Designing an antibody against an ATP-binding protein from Actinomycetota

How do you grip a surface that is greasy and charged at once? At this site, on an ATP-binding protein from Actinomycetota, strands rich in leucine, isoleucine and valine lie beside arginines, lysines and aspartates. A binder has to cover the hydrophobic parts without stranding the charges. All structures and outcomes here are expectations from a prediction model, and real binding may differ.

Here is the target: MEIKIGIQHTARELNLESNLSAEEVEAAVAAALKDGGVLTLADEKDRKVLIPGSKIAYVELGEPTGRRVGFGAI

And here is our starting antibody Fv: VH: EVQLVESGGGLVQPGGSLRLSCAASGFTISEYMMHWVRQAPGKGLEWVASIVASSGETYYADSVKGRFTISADTSKNTAYLQMNSLRAEDTAVYYCARDPGYIILNDPDSGDYWGQGTLVTVSS VL: DIQMTQSPSSLSASVGDRVTITCRASQSVGAELAWYQQKPGKAPKLLIYSASYLQSGVPSRFSGSRSGTDFTLTISSLQPEDFATYYCQQSFSDVYTFGQGTKVEIK

The predicted pose of the binder on its target:
Amino acid sequence: MEIKIGIQHTARELNLESNLSAEEVEAAVAAALKDGGVLTLADEKDRKVLIPGSKIAYVELGEPTGRRVGFGAI
Amino acid sequence: EVQLVESGGGLVQPGGSLRLSCAASGFTISEYMMHWVRQAPGKGLEWVASIVASSGETYYADSVKGRFTISADTSKNTAYLQMNSLRAEDTAVYYCARDPGYIILNDPDSGDYWGQGTLVTVSS
Amino acid sequence: DIQMTQSPSSLSASVGDRVTITCRASQSVGAELAWYQQKPGKAPKLLIYSASYLQSGVPSRFSGSRSGTDFTLTISSLQPEDFATYYCQQSFSDVYTFGQGTKVEIK
């Protein structure tokens, strides 16, 4: 599943391929936004990314009609 | 390889002006937030200003607001700090730094980067 | 502004000692706290990102933890190259702030 992450204060979108389900990603994002957490994701190429919850502008899931999970100060 | 090089420091009288430059290489500053951080002799680190190079959005410490202006020229991949109405308490080494925004584990180019610093001395 | 209060301001320790430095935020910063090491005449170096994550190339003897607004940097077994000044820094607000620093000296 493709995951697109908008980062606050950057012109660039982070793009990841993941083995996680949409539900697993949504849970990870929700946890990161709670109590100032950190979103930790790994793609199929074992690339691990750490994103502070306050820096997440949005998360977009998948190739099918995507779900946008928009949080943060925007 | 990521590199930041500050320049433009020197000796200036109180009330004078200087412009500091931070030349970036190995990355595109429009993808990052850039910072100026200073350190007075024998003192701790003090954040001065930040810019989101893509949007031009800026932030300043209260101690410099109204006197200092941070800017970026994305075509030259360079950030600047225009310092006006300089005071003795502005004497410091000025560092330019790249904000990581996020970290990629096992990527040696991920993370923060700092320049070597440039000394600004404000003295009568 | 969010104030970051480090404790202690300095300490003396021997090679092999366990060293603990604390940082308290005046209000919640979540986990958005970094630890930096600085040696004289050099730029700061990032050690810990997001309270507890080691930056690439940082020895595993360094660790960070969080309890509410209290943050701790621990060096499990101090080495000669660890004598330096350490700073915490919050990036939660748009106005960044550093702690005042903790100097770790040879006993």

Numbering runs sequentially along each chain, with no antibody scheme. HC and LC mark the binder's heavy and light chains, and contact partners without a prefix belong to the target. At the outset, HC CDR-H3 lies along the strand carrying target K48 and L50, while the LC meets G36 and the stretch from P52 to K55. Each round makes a few swaps in the current lead and is compared with it.

We begin with HC S30Y/I104Y/L105E. HC S30 grazes A11, HC I104 rests on R47, and HC L105 lies against K48 and L50, pairing backbones with K48. Computed binding goes up sharply, and this becomes the current lead. HC Y30 covers A11, while HC Y104 reaches L14 and V49 and hydrogen-bonds to D43. HC E105 keeps the pairing, adds a hydrogen bond to the K48 backbone and lies against R47. The richer polar contacts probably help, outweighing lost LC bonds to K55, though the three swaps share the credit.

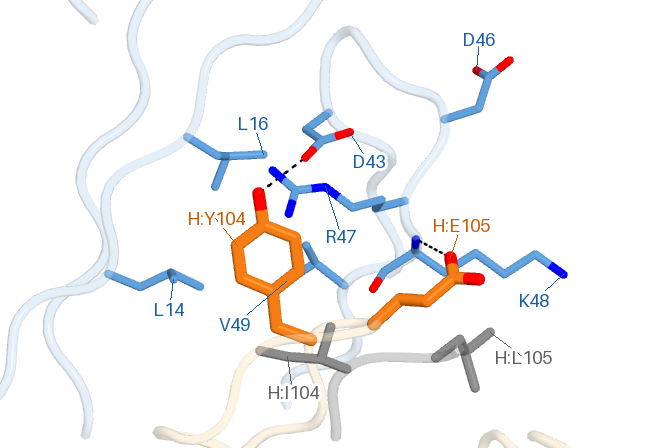
HC I104Y/L105E near target L14, D43, R47, K48 and V49, with old side chains gray, new ones orange and target residues blue. Here and below, any dashes link polar atoms that lie close in one sampled model; some don't hold up in repeat predictions, and the text doesn't count them.

Next comes LC G30A/Y53F. LC G30 brushes D35 and G36, and LC Y53 leans on K48 and L50. Predicted affinity is lower. LC A30 only skims G36, LC F53 keeps L50 alone, and LC A31 loses its backbone hydrogen bond to G36. The added methyl may disturb the loop, or the missing hydroxyl may matter beside the lysine.

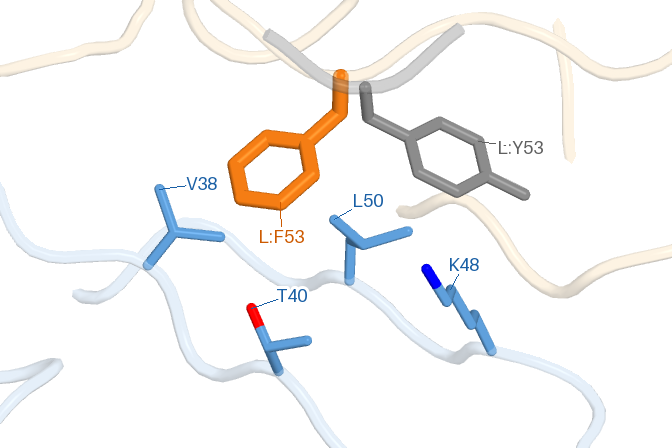
LC Y53F with target V38, K48 and L50.

Now take HC I103M with LC Y49W. HC I103 pairs backbones with L50, and LC Y49, a framework residue, sits on P52. The pair outperforms in silico and is carried forward. HC M103 preserves the pairing, LC W49 spans both L50 and P52, and LC E32 and LC S91 regain their bonds to K55. A broader ring plausibly suits this hydrophobic patch, although the methionine may contribute too.

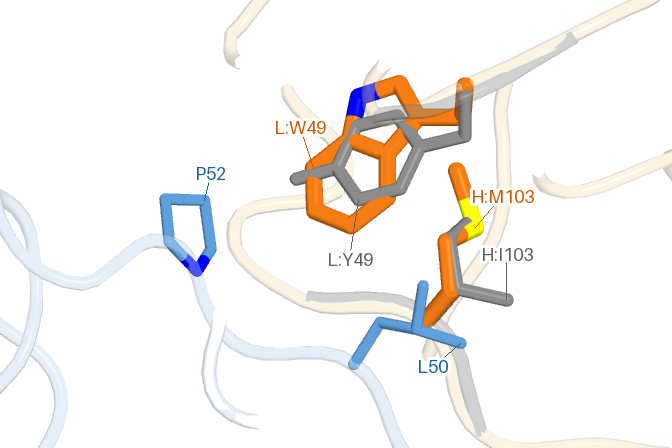
HC I103M and LC Y49W beside target L50 and P52.

In HC G101Y/Y102D, the glycine lightly touches I7 and P52, while the tyrosine lies against I7, R12, L14 and I51 and hydrogen-bonds to R12. The modelled interaction gets much weaker. No reliable binding arrangement emerges, so we have no new contacts to read. Crowding at HC 101 and a charge facing hydrophobic residues at HC 102 are both reasonable suspects.

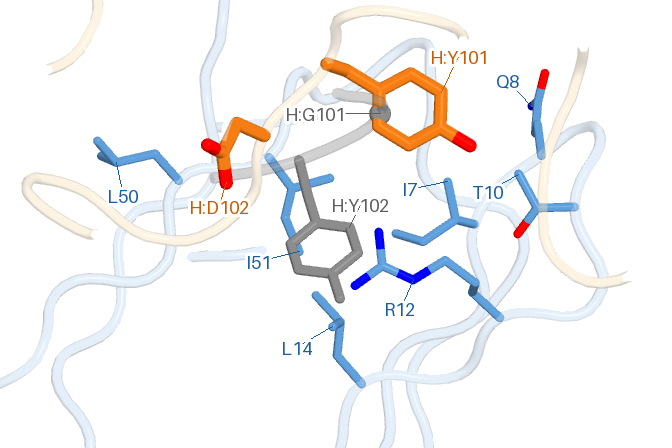
HC G101Y/Y102D with target I7, R12, L14 and I51.

We turn to HC Y30S/E31Y, where HC Y30 covers A11 and HC E31 rests against R12. Predicted affinity is higher, giving us a new current lead. The restored serine just brushes T10 and A11, HC Y31 lies on R12, and HC Y32 shifts from leaning on that arginine to hydrogen-bonding with it. HC Y102 gives up its R12 hydrogen bond and its I51 contact. Aromatic rings are good partners for arginine, which may explain the gain, and a tyrosine at HC 30 looks dispensable.

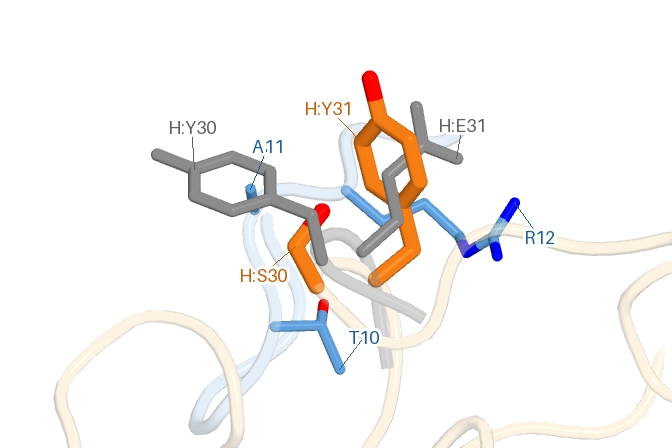
HC Y30S/E31Y beside target T10, A11 and R12.

What about HC M33E with LC E32V? HC M33 hardly reaches H9, whereas LC E32 touches P52, hydrogen-bonds to S54 and forms a salt bridge with K55. Computed binding is essentially unchanged, so the current lead stays. LC V32 settles against G36 and P52, and HC E33 takes over the salt bridge. It seems K55 can accept its counter-charge from either chain.

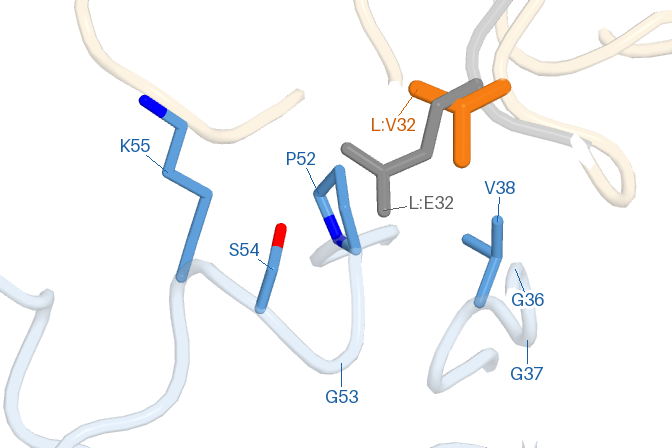
LC E32V among target G36, P52, S54 and K55.

The next round replaces two glycines, through HC G101S and LC G30D. The first skims I7, I51, P52 and K55, the second D35 and G36. Computed binding goes down. HC S101 still grazes I7 and P52, and LC D30 meets G36, but LC S50 leaves V38 and LC Y53 leaves K48. Perhaps these loops need glycine's compactness or flexibility.

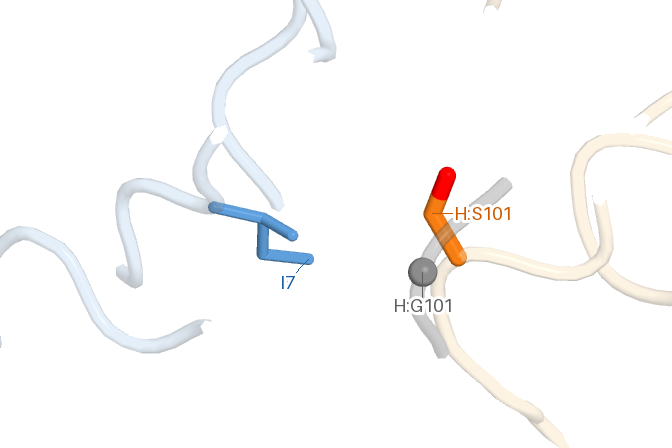
HC G101S next to target I7.

Consider HC Y104D with LC Y96H. HC Y104 hydrogen-bonds to D43 and lies against D43, R47 and V49, while LC Y96 only brushes K55. This design underperforms badly in silico. HC D104 retains just V49, LC H96 has no persistent partner, and the salt bridge from HC D109 to R12 disappears. A short acid probably cannot fill the tyrosine's space, and it may repel D43.

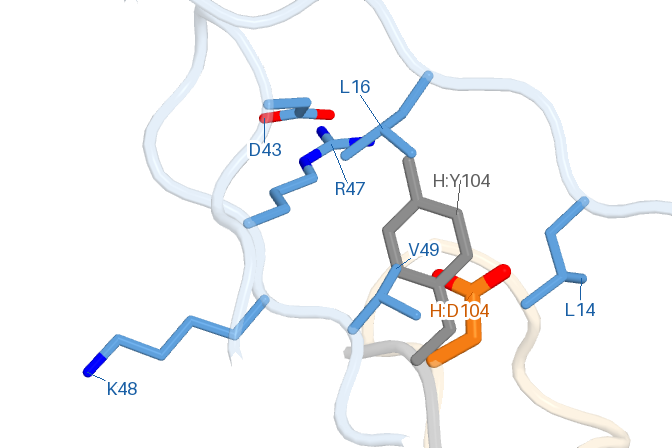
HC Y104D facing target D43, R47 and V49.

With HC V52Q/Y102L, we change a valine resting on H9 and the tyrosine covering I7, R12 and L14. Predicted affinity is far lower, and the model cannot place the binder with confidence. Hydrophobicity alone may be insufficient at HC 102, but the glutamine could also be responsible.

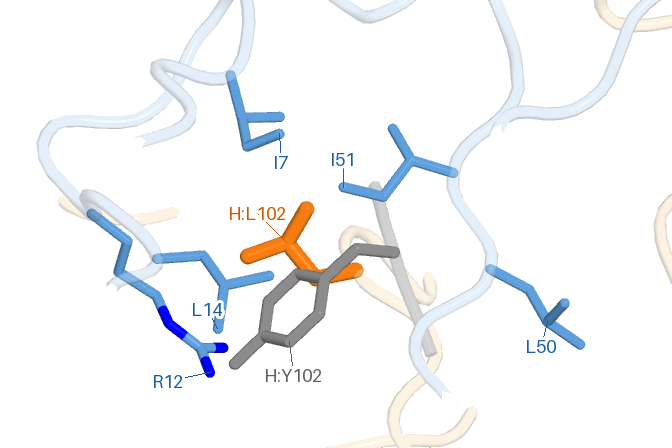
HC Y102L with target I7, R12 and L14.

Then we try HC E105N with LC E32D. HC E105 lies along R47 and K48, bonding to the K48 backbone, and LC E32 engages P52, S54 and K55. The modelled interaction gets much weaker. HC N105 keeps only the backbone pairing, and LC D32 only the S54 hydrogen bond. Both side chains are shorter, so lost reach is a likely cause, along with lost charge beside R47 and K48.

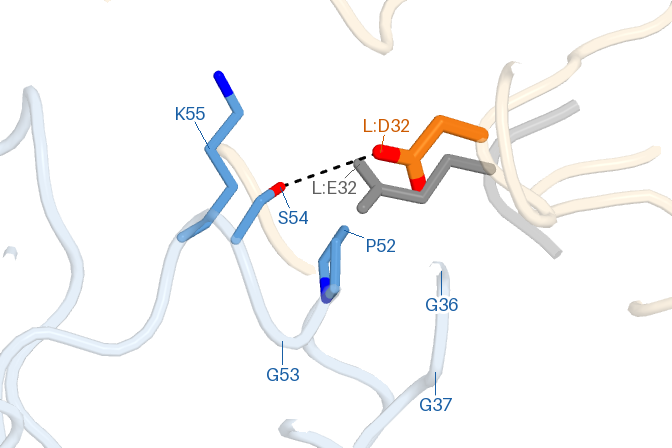
LC E32D near target P52, S54 and K55.

LC E32D/S50A/F92L combines that same shortening of the K55 partner with swaps at LC S50, which touches V38, and LC F92, which touches G36. Computed binding goes down. LC D32 again holds only S54, LC A50 stays on V38, and LC L92 trades G36 for a backbone hydrogen bond to K55. This time, unlike with HC M33E, no replacement salt bridge appears, which may account for some of the loss.

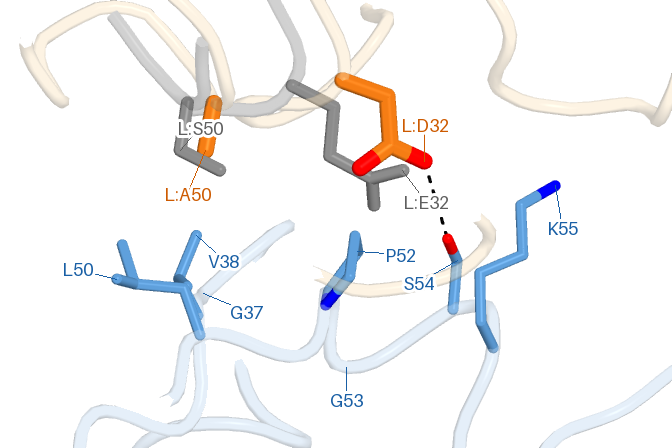
LC E32D/S50A with target V38, P52, S54 and K55.

Now for HC Y104I with LC S50N, replacing the tyrosine bonded to D43 and the serine on V38. Predicted affinity is much lower. HC I104 touches R47 and V49 but loses D43. LC N50 keeps V38 and adds a hydrogen bond to the G36 backbone, yet LC E32 lets go of P52 and K55. The new bond apparently cannot repay losses on both chains.

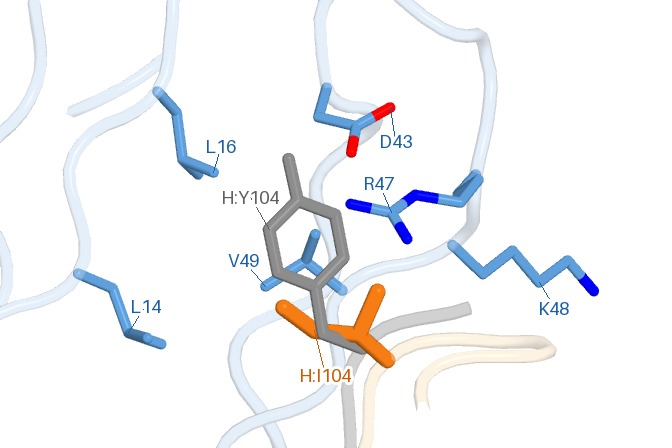
HC Y104I near target D43, R47 and V49.

In LC G30T/A31I, the glycine skims D35 and G36, and the alanine pairs backbones with G36. The result underperforms by a wide margin in silico. LC T30 grazes D35, and LC I31 presses on G36 without the hydrogen bond. LC E32 also loses P52 and K55. Two branched side chains may hold this loop away from its close backbone fit.

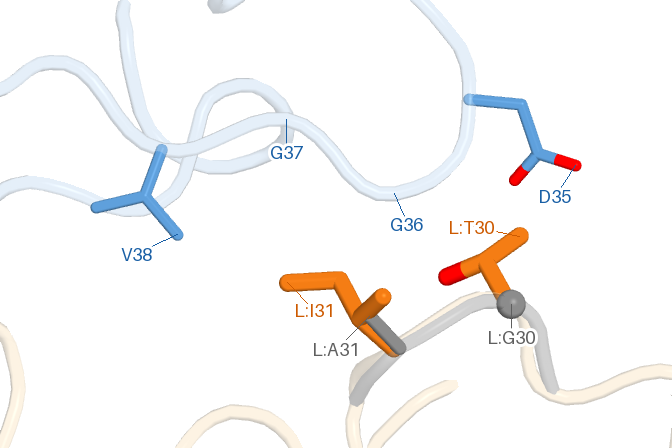
LC G30T/A31I by target D35, G36 and V38, with the old binder laid onto the new pose.

HC Y104I now joins LC G30Y, so we again replace the partner of D43 and the glycine near D35 and G36. Computed binding goes down steeply. HC I104 keeps R47 and V49 without D43, LC Y30 lies on G36, and HC E105 slips off R47. The shared isoleucine casts suspicion on the missing tyrosine, though neither round tests it alone.

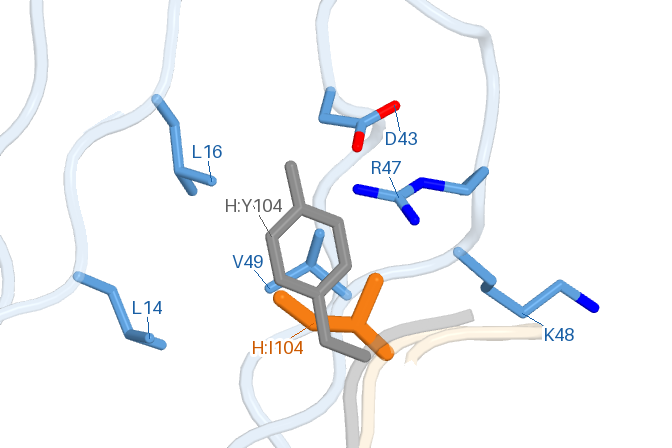
HC Y104I with target L14, D43, R47 and V49.

Next is HC P100Y with LC S91L. The proline lightly touches I7 and T10, and the serine's backbone hydrogen-bonds to K55. The modelled interaction gets far weaker. HC Y100 merely grazes K55, and LC L91 makes no lasting contact. HC D99 picks up a salt bridge to K55 as LC E32 loses it. Removing the proline may reshape CDR-H3, or the added bulk may crowd the lysine.

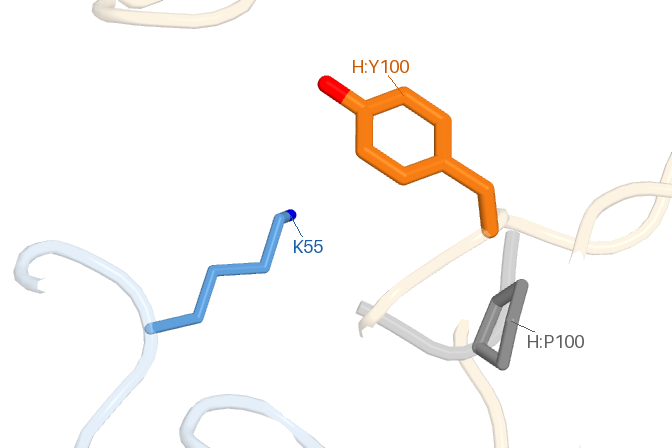
HC P100Y beside target K55.

Take HC Y32D/Y102F with LC S91M. HC Y32 hydrogen-bonds to R12, HC Y102 covers I7, R12 and L14, and LC S91 bonds to K55. Predicted affinity is much lower. HC D32 forms a salt bridge with R12 and LC M91 keeps the backbone bond, but HC F102 loses I7. Positive HC R98 now sits near R12, and HC Y104 loses its bond to D43. The disruption seems to spread along CDR-H3, outweighing the new charge pairing.

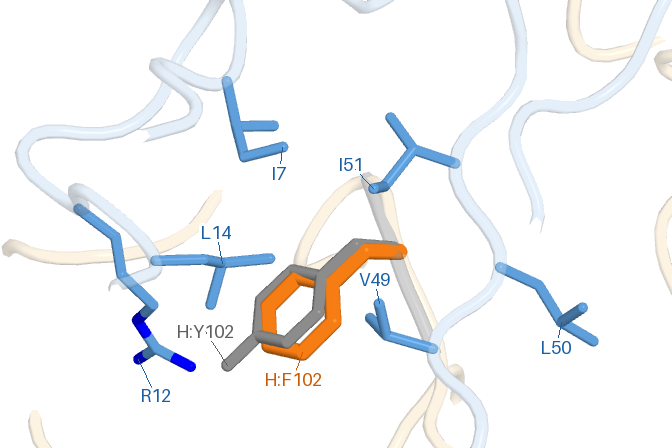
HC Y102F with target I7, R12 and L14.

In HC Y104W/D109E, we enlarge the tyrosine bonded to D43 and lengthen the aspartate that forms a salt bridge with R12. This underperforms heavily in silico. HC W104 lies on R47, K48 and V49 but misses D43. HC E109 finds no stable partner, and HC Y32 loses its bond to R12. Both sites probably depend on exactly where the polar group lands.

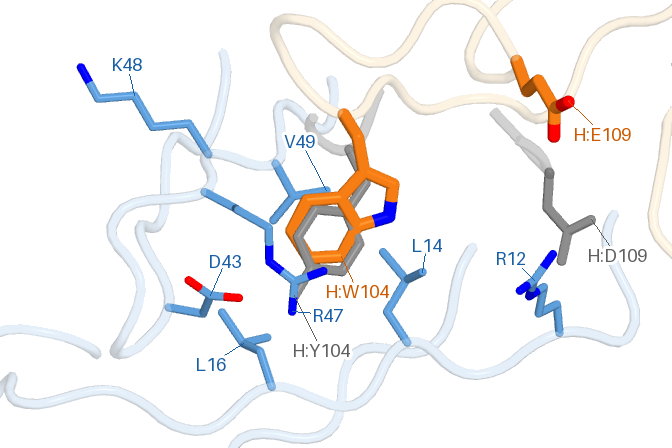
HC Y104W/D109E among target R12, D43, R47, K48 and V49.

HC Y104F with LC Y53E removes the hydroxyl that bonds to D43 and replaces the ring lying on K48 and L50. Computed binding goes down. HC F104 keeps its contacts with D43, R47 and V49, minus the hydrogen bond, while LC E53 stays on L50 and forms a salt bridge with K48. The fall is milder than in the other rounds that replace HC Y104, suggesting that the ring does useful work, though the accompanying swaps differ.

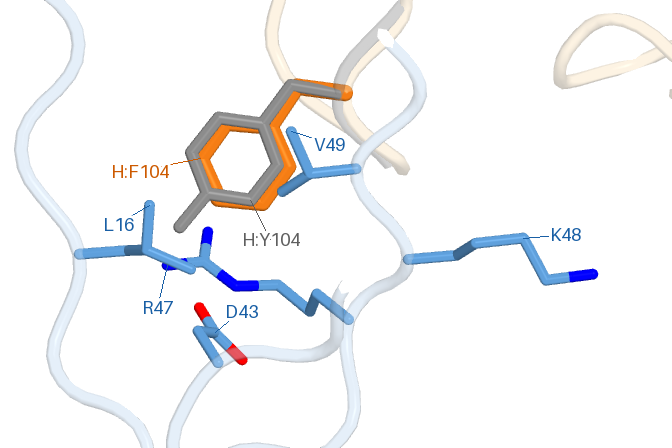
HC Y104F facing target D43, R47 and V49.

Our best design, then, carries HC E31Y/I103M/I104Y/L105E and LC Y49W. Its predicted affinity is far higher than the start's, with moderate confidence in the modelled interface.

Its sequence is: VH: EVQLVESGGGLVQPGGSLRLSCAASGFTISYYMMHWVRQAPGKGLEWVASIVASSGETYYADSVKGRFTISADTSKNTAYLQMNSLRAEDTAVYYCARDPGYMYENDPDSGDYWGQGTLVTVSS VL: DIQMTQSPSSLSASVGDRVTITCRASQSVGAELAWYQQKPGKAPKLLIWSASYLQSGVPSRFSGSRSGTDFTLTISSLQPEDFATYYCQQSFSDVYTFGQGTKVEIK

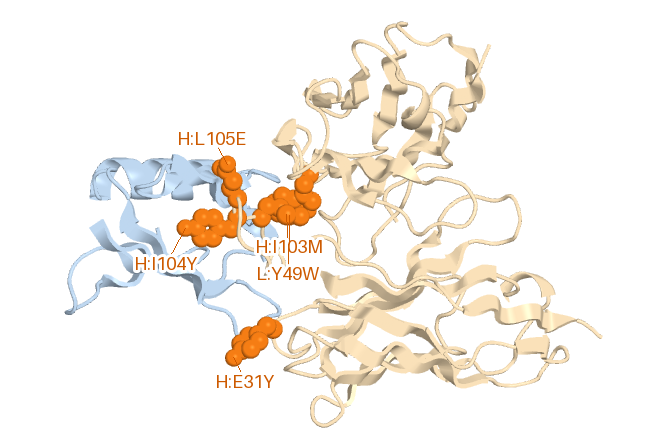
The final complex, with the target pale blue, the binder pale orange and side chains that differ from the start as orange spheres.

So what does this target want? With the caution that swaps always come in groups, the predictions favor a CDR-H3 whose backbone pairs with K48 and L50 through HC 105 and HC 103. They favor tyrosine at HC 102 over I7, R12 and L14, tyrosine at HC 104 to cover V49 and bond to D43, and glutamate at HC 105 beside R47 and K48. Around R12, they prefer tyrosines at HC 31 and HC 32 and an aspartate at HC 109.

On the other side, they favor broad aromatics at LC 49 and LC 53 over L50, and an acid that reaches K55, such as LC E32. They argue against enlarging HC P100, HC G101, LC G30 or LC A31, against shortening the key glutamates, and against giving up a well-placed tyrosine just to gain a salt bridge.